Mutations in a nanobody against a TusA family sulfurtransferase

Target, a sulfurtransferase TusA family protein from a Deltaproteobacteria bacterium: MNPPDETLDLTGVPCPQNAARTLMLLARMDSGEVLELIIDDGEPISLVPESIEDEGHEILSQEQLPDGRWRLRVQVD
Starting nanobody: QVQLVESGGGLVQAGGSLRLSCAASGFASNSYIAYWYRQAPGKEREWVAAINTGVGVKEYADSVKGRFTISRDNAKNTVYLQMNSLKPEDTAVYYCYVYQGSKYWGQGTQVTVSA

Computed backbone of the complex, before any changes:
Amino acid sequence: MNPPDETLDLTGVPCPQNAARTLMLLARMDSGEVLELIIDDGEPISLVPESIEDEGHEILSQEQLPDGRWRLRVQVD
Amino acid sequence: QVQLVESGGGLVQAGGSLRLSCAASGFASNSYIAYWYRQAPGKEREWVAAINTGVGVKEYADSVKGRFTISRDNAKNTVYLQMNSLKPEDTAVYYCYVYQGSKYWGQGTQVTVSA
Repeated sequence: MNPPDETLDLTGVPCPQNAARTLMLLARMDSGEVLELIIDDGEPISLVPESIEDEGHEILSQEQLPDGRWRLRVQVD
Repeated sequence: QVQLVESGGGLVQAGGSLRLSCAASGFASNSYIAYWYRQAPGKEREWVAAINTGVGVKEYADSVKGRFTISRDNAKNTVYLQMNSLKPEDTAVYYCYVYQGSKYWGQGTQVTVSA
């Protein structure tokens, strides 16, 4: 598995600020690059993936961590 | 057609301040992500600051945190970069970059900080 090009830990960051920060980082990354994103369970995992896909980026994986948080790998469009 | 016009660059002594402006026009809505980048001679373009104008979230590169402030005047559809405590290493051409479904770049404005 290749390391991500960027990482963003949004533990404790609520919607919509978490989605906004994610999209702001993705928009300055190059097409094809991969972001590894950490978000909380609950509202974040329900809404942030949708925001990412609405902007045209691809979610490569979603993995729930033992502590309940989620790790996403996102490929920039 | 989307246009971005930077202004406010100039020559300033170290420790001084400048405010850059990015006037944005032609966007479908006033909600977008605006960024400042800079490029010094012989170096790669680097990100400086960003604002999501829809929700007001701001981010900064570590090298400028505490010294630079990004902001937006909704009435004028203009994004600002307030640069305080300037250092010679801040010398660069500063570019406005906006994302709203596509990527838009301004022409840049020169900032020169003398020792």

The site is mostly helical. The target's Pro16, Gln17, Ala20, Arg21, Leu23, Met24, Ala27 and Arg28 form a largely nonpolar surface with two basic residues, and Glu55, His57 and Asp77 lie nearby. Residues are numbered sequentially along each chain. Every structure and every binding effect described here is computed, not measured, and may be wrong.

In the starting nanobody, Ile33 in CDR1 rests on the target's Leu23 and Met24. Tyr35, also in CDR1, hydrogen-bonds through its side chain to the backbone of Met24 and packs against Arg28, which Trp47 of the framework also touches. In CDR2, Asn52 and Val57 cover Met24, with Val57 reaching Gln17, Ala20 and Arg21 as well, while Glu59 forms a salt bridge with Arg21. In CDR3, the side chain of Tyr97 hydrogen-bonds to the backbone of Ala27, and Tyr99 packs on the same alanine. This design is the first template.

The first mutant carries Tyr35Arg in CDR1 and Ile51Leu in CDR2. It ranks far worse than the template, which stays in place. Tyr35 had bonded to Met24's backbone and packed on Arg28, while Ile51 only grazed Met24; with both mutations, the binder can no longer be placed with confidence. An arginine at 35 probably suffers from sitting near the target's own Arg28, since like charges repel. The part played by Leu51 can't be separated.

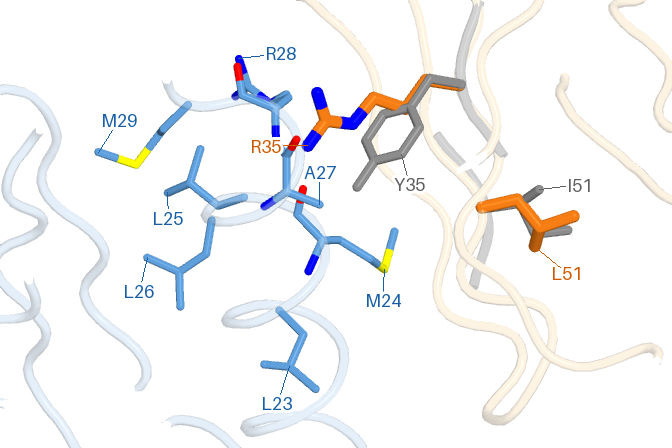
Tyr35Arg and Ile51Leu laid onto the earlier design's pose, near the target's Met24 and Arg28, with the old side chains gray, the new ones orange and the target's residues blue. In every panel, a dashed line is a polar contact in that particular model; the discussion ignores those that don't recur across predictions.

The next mutant combines Tyr35Leu, Ala50Phe in CDR2 and Tyr97Val in CDR3. It is predicted to bind far worse, and the template is kept. Tyr35 and Tyr97 each supply a side-chain hydrogen bond to the target's backbone, at Met24 and Ala27, and neither replacement can do so. Ala50 makes only slight contact with Met24, so the much larger phenylalanine may be too bulky there. No reliable placement survives the three changes together.

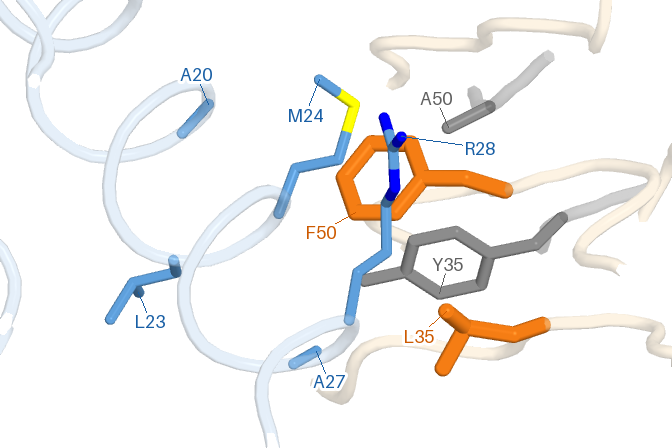
Tyr35Leu and Ala50Phe beside the target's Ala20, Met24, Ala27 and Arg28.

Ile33Leu and Tyr35Lys, both in CDR1, make up the following mutant. It scores far below the template and is set aside. Ile33 had covered the target's Leu23 and Met24, and Tyr35 had held Met24's backbone and Arg28; the modelled complex now loses its definition. Lysine, like arginine, brings a positive charge towards Arg28, which is the likelier problem, though the leucine at 33 may contribute.

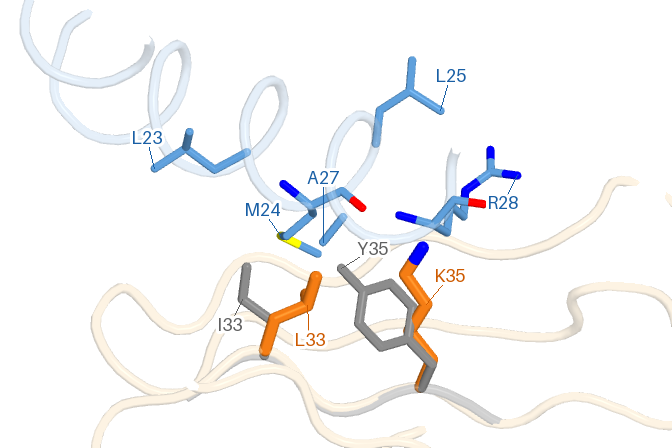
Ile33Leu and Tyr35Lys laid onto the earlier design's pose, near the target's Leu23, Met24 and Arg28.

Another mutant pairs Tyr35Leu with Ile51Val. It ranks better than the template and replaces it. Leu35 gives up the hydrogen bond to Met24's backbone but still packs on the target's Arg28, and Val51 touches Met24 as lightly as isoleucine did. Elsewhere, the unchanged Val55 in CDR2 now packs on the target's Pro16. That added nonpolar contact may repay the lost hydrogen bond, but the two mutations can't be credited separately.

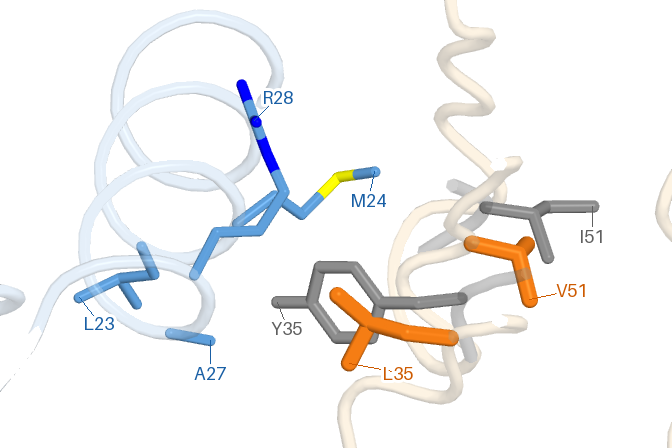
Tyr35Leu and Ile51Val beside the target's Leu23, Met24, Ala27 and Arg28.

On this new template come Val51Glu and Glu59Tyr, both in CDR2. The pair is predicted to be strongly deleterious, so the template holds. Glu59 had paired with the target's Arg21 and packed on Met24, whereas Val51 made only light contact with Met24. The changes remove a negative charge from beside Arg21 and place one near a nonpolar methionine, a plausible reason that the interface is no longer confidently modelled.

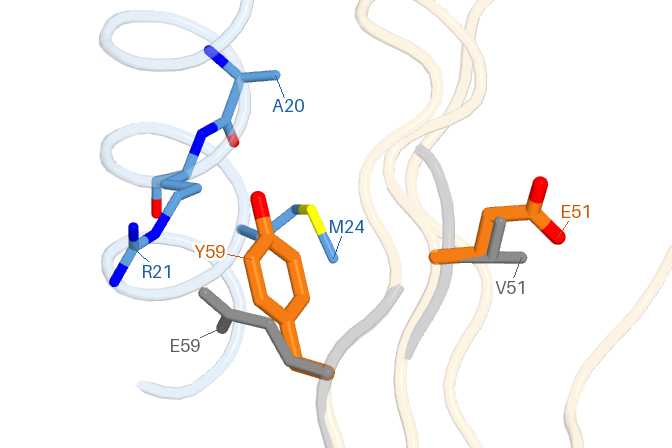
Glu59Tyr and Val51Glu laid onto the earlier design's pose, near the target's Ala20, Arg21 and Met24.

Next, Ile33Tyr is combined with Val51Tyr. This mutant ranks far worse and is not carried forward. In the template, Ile33 packs on the target's Leu23, Met24 and Ala27, and Val51 lies lightly against Met24. Two larger, more polar side chains now have to fit where compact nonpolar ones sat, and the prediction fails to settle on a binding arrangement. Size is the probable difficulty, at one position or both.

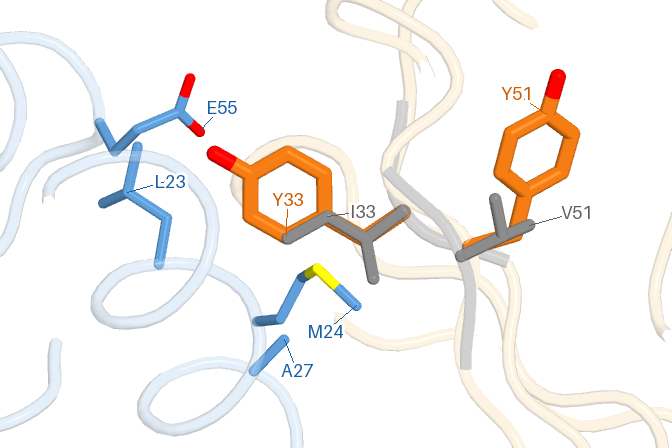
Ile33Tyr and Val51Tyr beside the target's Leu23, Met24, Ala27 and Glu55.

The mutant after that has Ala50Trp and Asn52Trp, again in CDR2. It is predicted to diminish binding greatly, and the template is unchanged. Ala50 barely reaches the target's Met24, while Asn52 packs on Ala20 and Met24. Two tryptophans add a great deal of bulk to a close-packed stretch, which may push the surfaces apart; the modelled position of the binder is no longer trustworthy.

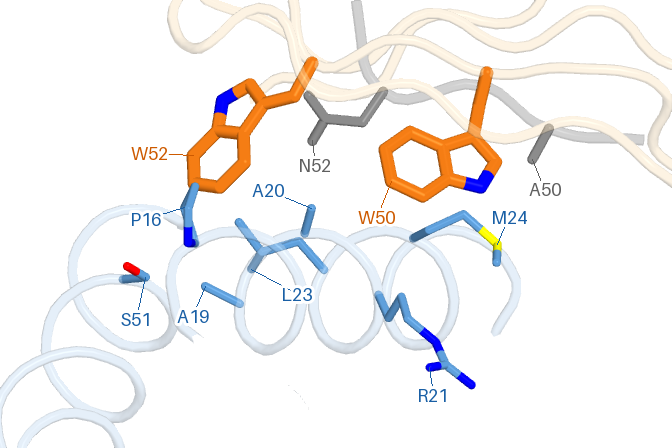
Asn52Trp and Ala50Trp beside the target's Ala20, Leu23 and Met24.

A triple mutant follows: Val51Ile and Asn52Ser in CDR2, with Tyr99Ala in CDR3. It scores above the template and becomes the new one. Ile51 keeps the faint touch on the target's Met24, and Ser52 reduces the packing on Ala20 and Met24 to slight contact. Tyr99 had packed on Ala27 and hydrogen-bonded to His57; Ala99 only brushes Ala27 and Glu55. In exchange, the backbones of the binder's Gln100 and Gly101 both hydrogen-bond to Glu55. Those new bonds may offset the lost side-chain contacts, but which mutation helps is unresolved.

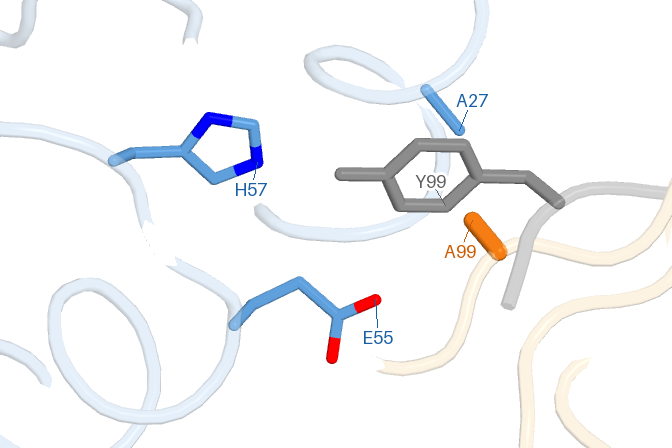
Tyr99Ala beside the target's Ala27, Glu55 and His57.

Ala50Ser, Ile51Lys and Ser52Trp now change three neighboring CDR2 residues. The mutant is predicted to bind far worse, leaving the template as it was. All three original side chains lie lightly against the target's Met24, and Ser52 also touches Ala20. Lysine brings charge to this nonpolar patch and tryptophan brings bulk, either of which could explain why no dependable interface is predicted.

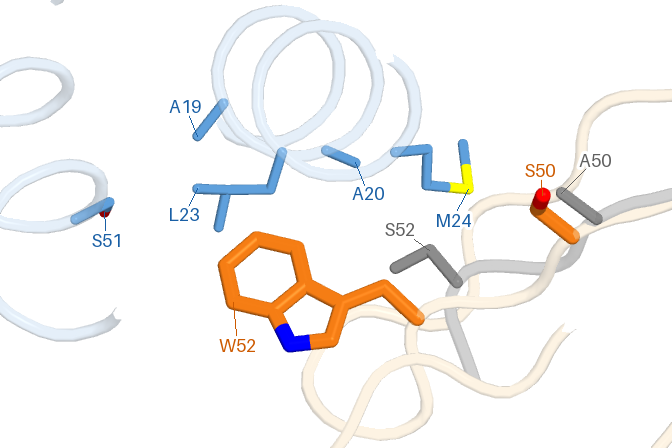
Ser52Trp and Ala50Ser beside the target's Ala20, Leu23 and Met24.

The next combination is Leu35Phe with Val57Thr and Lys58Arg. It ranks far worse, and the template remains. Here the local contacts hardly change: Phe35 still packs on the target's Ala27 and Arg28, Thr57 keeps Met24 and adds Arg21, and Arg58 grazes Met24 just as lysine did. What disappears is the pair of backbone hydrogen bonds from Gln100 and Gly101 to Glu55. Their loss may matter, but the contacts don't fully account for so large a drop.

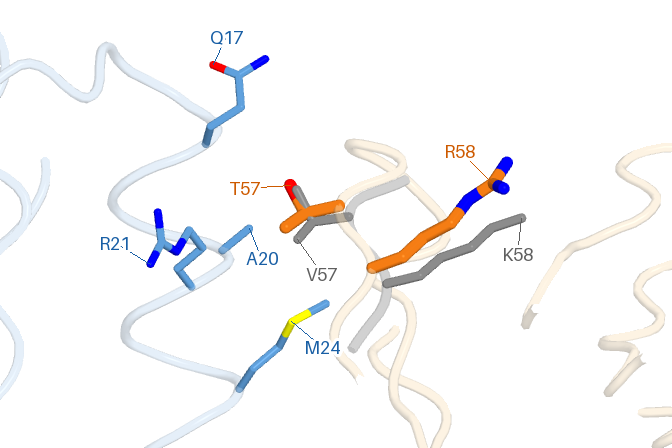
Val57Thr and Lys58Arg beside the target's Gln17, Ala20, Arg21 and Met24.

Leu35Tyr, which restores the starting residue, is then joined to Ser52Asp. This mutant scores far below the template and is dropped. Leu35 had packed on the target's Ala27 and Arg28, and Ser52 had lightly touched Ala20 and Met24. Asp52 sets a negative charge against those nonpolar residues, a likely handicap, and the binding pose becomes uncertain. Whether Tyr35 also hurts can't be told from this pair.

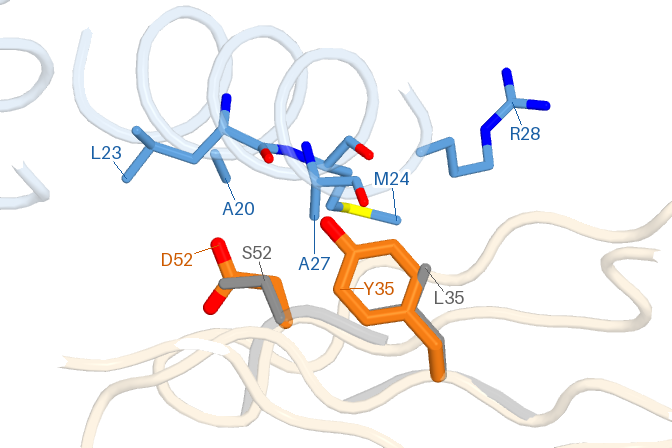
Leu35Tyr and Ser52Asp laid onto the earlier design's pose, near the target's Ala20, Met24, Ala27 and Arg28.

Leu35Tyr returns in the following mutant, alongside Lys58Ile in CDR2 and Ser102Arg in CDR3. It is predicted to be highly deleterious, and the template stands. Tyr35 now packs on the target's Met24 and Ala27 but not Arg28. Ile58 loses its predecessor's slight touch on Met24, and residue 102 has no lasting contact either way. Ile33 gains Ala20, yet Val55 loses Gln17 and Ala20, and Gln100 loses its backbone bond to Glu55. The reduced nonpolar packing by Val55 may contribute.

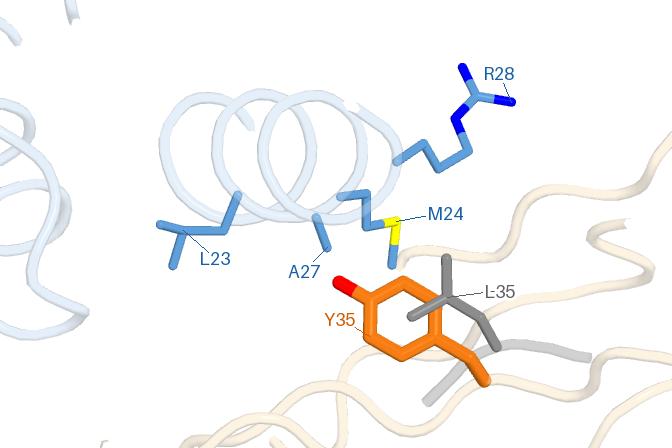
Leu35Tyr beside the target's Leu23, Met24, Ala27 and Arg28.

Ile33Leu and Leu35Ile swap the two side-chain types within CDR1. The mutant ranks far worse, so nothing is carried forward. Leu33 keeps the target's Met24 but loses Leu23, while Ile35 keeps Arg28 but loses Ala27. Gln100 and Gly101 also lose their backbone bonds to Glu55. Val57 gains packing on Arg21, and Glu59 gains a salt bridge with Arg28, without rescuing the score. Leucine and isoleucine are equally nonpolar and alike in size, so side-chain shape is probably what matters.

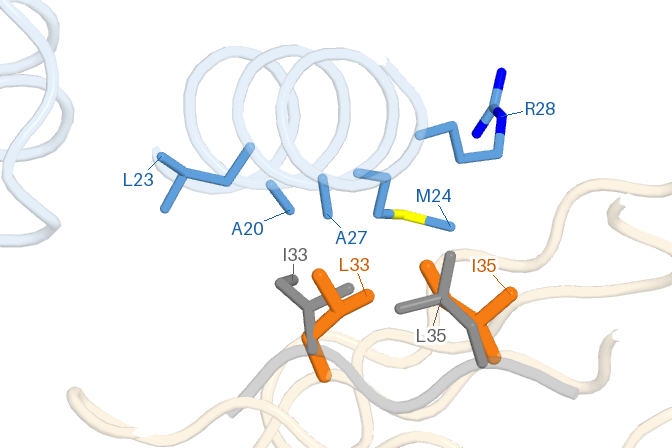
Ile33Leu and Leu35Ile beside the target's Leu23, Met24, Ala27 and Arg28.

Ala50Gly in CDR2 and Ala99Arg in CDR3 form the next pair. It is predicted to boost binding and becomes the template. Gly50 keeps the slight contact with the target's Met24. Ala99 had only brushed Ala27 and Glu55; Arg99 packs on Ala27, forms salt bridges with Glu55 and Asp77, and uses its side chain to hydrogen-bond to Glu55's backbone. Gln100 loses its backbone bond to Glu55. A positive charge between two acidic residues is a reasonable explanation for the gain, although the glycine's share is unknown.

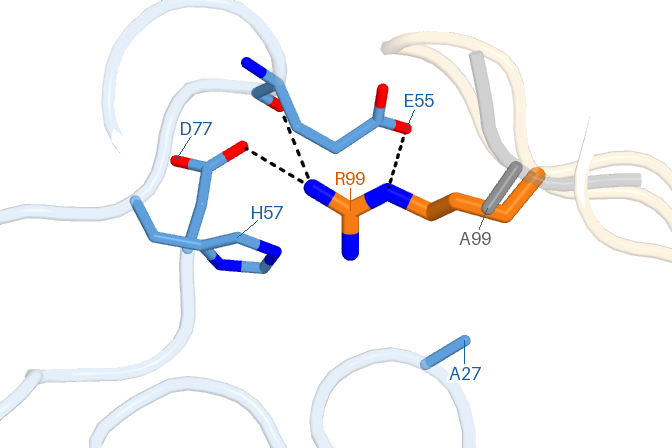
Ala99Arg beside the target's Ala27, Glu55, His57 and Asp77.

Ile33Trp is next tried with Gly50Leu. The mutant is predicted to bind far worse, and the template is retained. Ile33 packs on the target's Leu23 and Met24, and Gly50 lies lightly against Met24. Both replacements are larger, and crowding is the simplest explanation for losing a well-defined complex, though either could be the main cause.

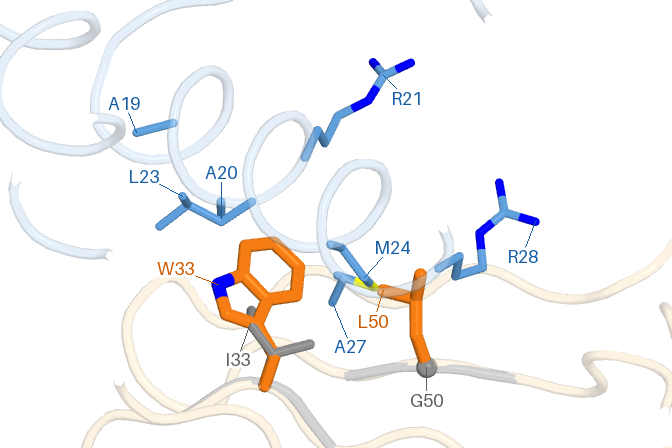
Ile33Trp and Gly50Leu laid onto the earlier design's pose, near the target's Ala20, Leu23, Met24 and Ala27.

Another mutant joins Gly50Trp to Tyr97Phe. It scores far below the template, which again stays. Tyr97 by now only skims the target's Ala27, and phenylalanine differs from it by lacking the hydroxyl group. Going from glycine to tryptophan is a far bigger change, so bulk at 50 is the likelier reason that the model loses confidence in the interface.

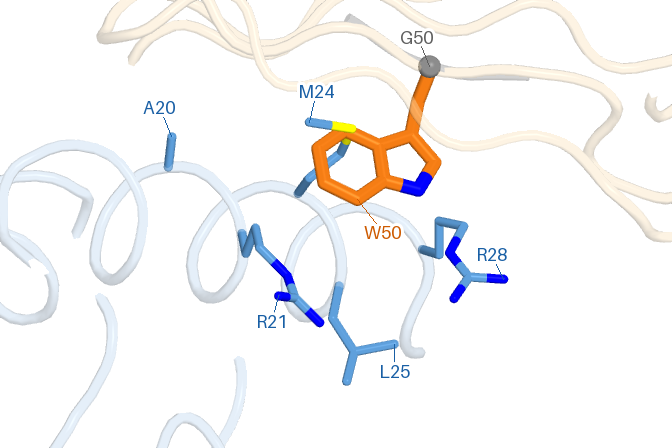
Gly50Trp laid onto the earlier design's pose, near the target's Ala20, Arg21, Met24 and Arg28.

Ile51Gly in CDR2 and Lys103Tyr in CDR3 come together in the next mutant. It ranks far worse and is not adopted. Gly51 still touches the target's Met24 lightly. Lys103, however, had hydrogen-bonded through its side chain to the backbone of Asp77, and Tyr103 finds no lasting contact. Arg99 also loses its salt bridge with Glu55. Weaker polar contacts with the acidic side of the site may explain the drop, but the effect of Gly51 remains open.

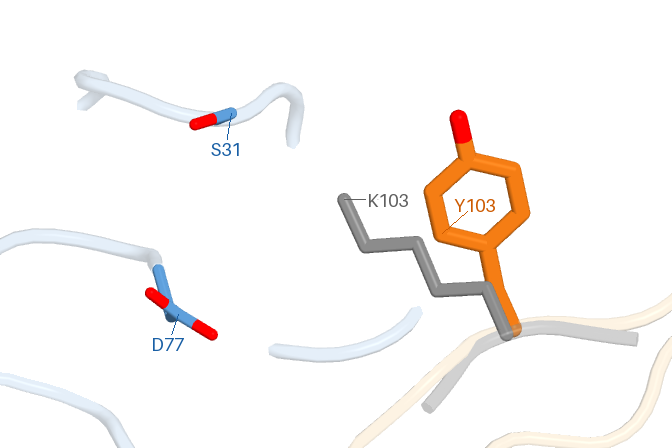
Lys103Tyr beside the target's Ser31 and Asp77.

That leaves the Ala50Gly and Ala99Arg mutant as the best design overall, predicted to bind far better than the starting nanobody. It differs from the start by Tyr35Leu, Ala50Gly, Asn52Ser and Tyr99Arg; residue 51 is isoleucine again.

Final nanobody: QVQLVESGGGLVQAGGSLRLSCAASGFASNSYIALWYRQAPGKEREWVAGISTGVGVKEYADSVKGRFTISRDNAKNTVYLQMNSLKPEDTAVYYCYVRQGSKYWGQGTQVTVSA

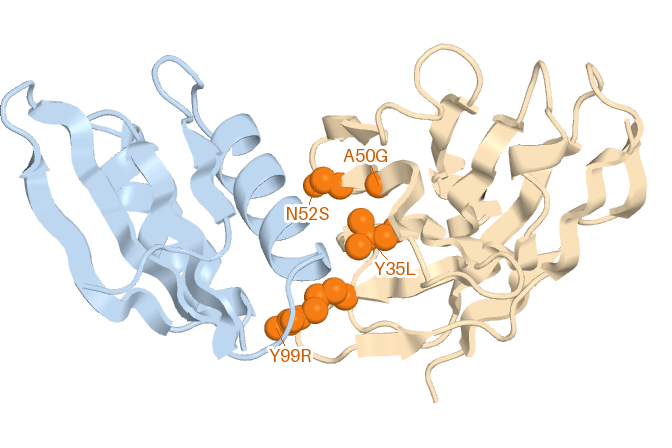
The whole final complex, with the target pale blue, the binder pale orange and the side chains that differ from the start shown as orange spheres.

The predictions favor a binder that covers the target's helix with compact nonpolar side chains and meets its charged residues with opposite charges. Every mutant carried at least two mutations, so these lessons describe patterns, not isolated effects. At 33, isoleucine covers Leu23 and Met24; leucine, tyrosine and tryptophan all appear only in mutants that rank far worse. At 35, leucine packs on Ala27 in the final design and is the favored choice, though it also appears in one failed combination. Arginine and lysine there are best avoided near Arg28, and phenylalanine, isoleucine and a return to tyrosine fare no better in the company tested.

Near Met24, position 50 should stay very small, as glycine or alanine: phenylalanine, leucine and tryptophan all coincide with large losses. Isoleucine or valine suits 51, and a small serine suits 52, where tryptophan and aspartate do poorly. Val55 and Val57 add nonpolar cover over Gln17 and Ala20, with Val55 also reaching Pro16 and Val57 reaching Met24. Glu59 is worth keeping for its salt bridge with Arg21.

In CDR3, a positive side chain at 99 suits Glu55 and Asp77, Gly101 adds a backbone hydrogen bond to Glu55, and Lys103 bonds to the backbone of Asp77. The things to avoid are bulk or charge against Met24, positive charge beside Arg28, and the loss of the basic residues that face Glu55 and Asp77.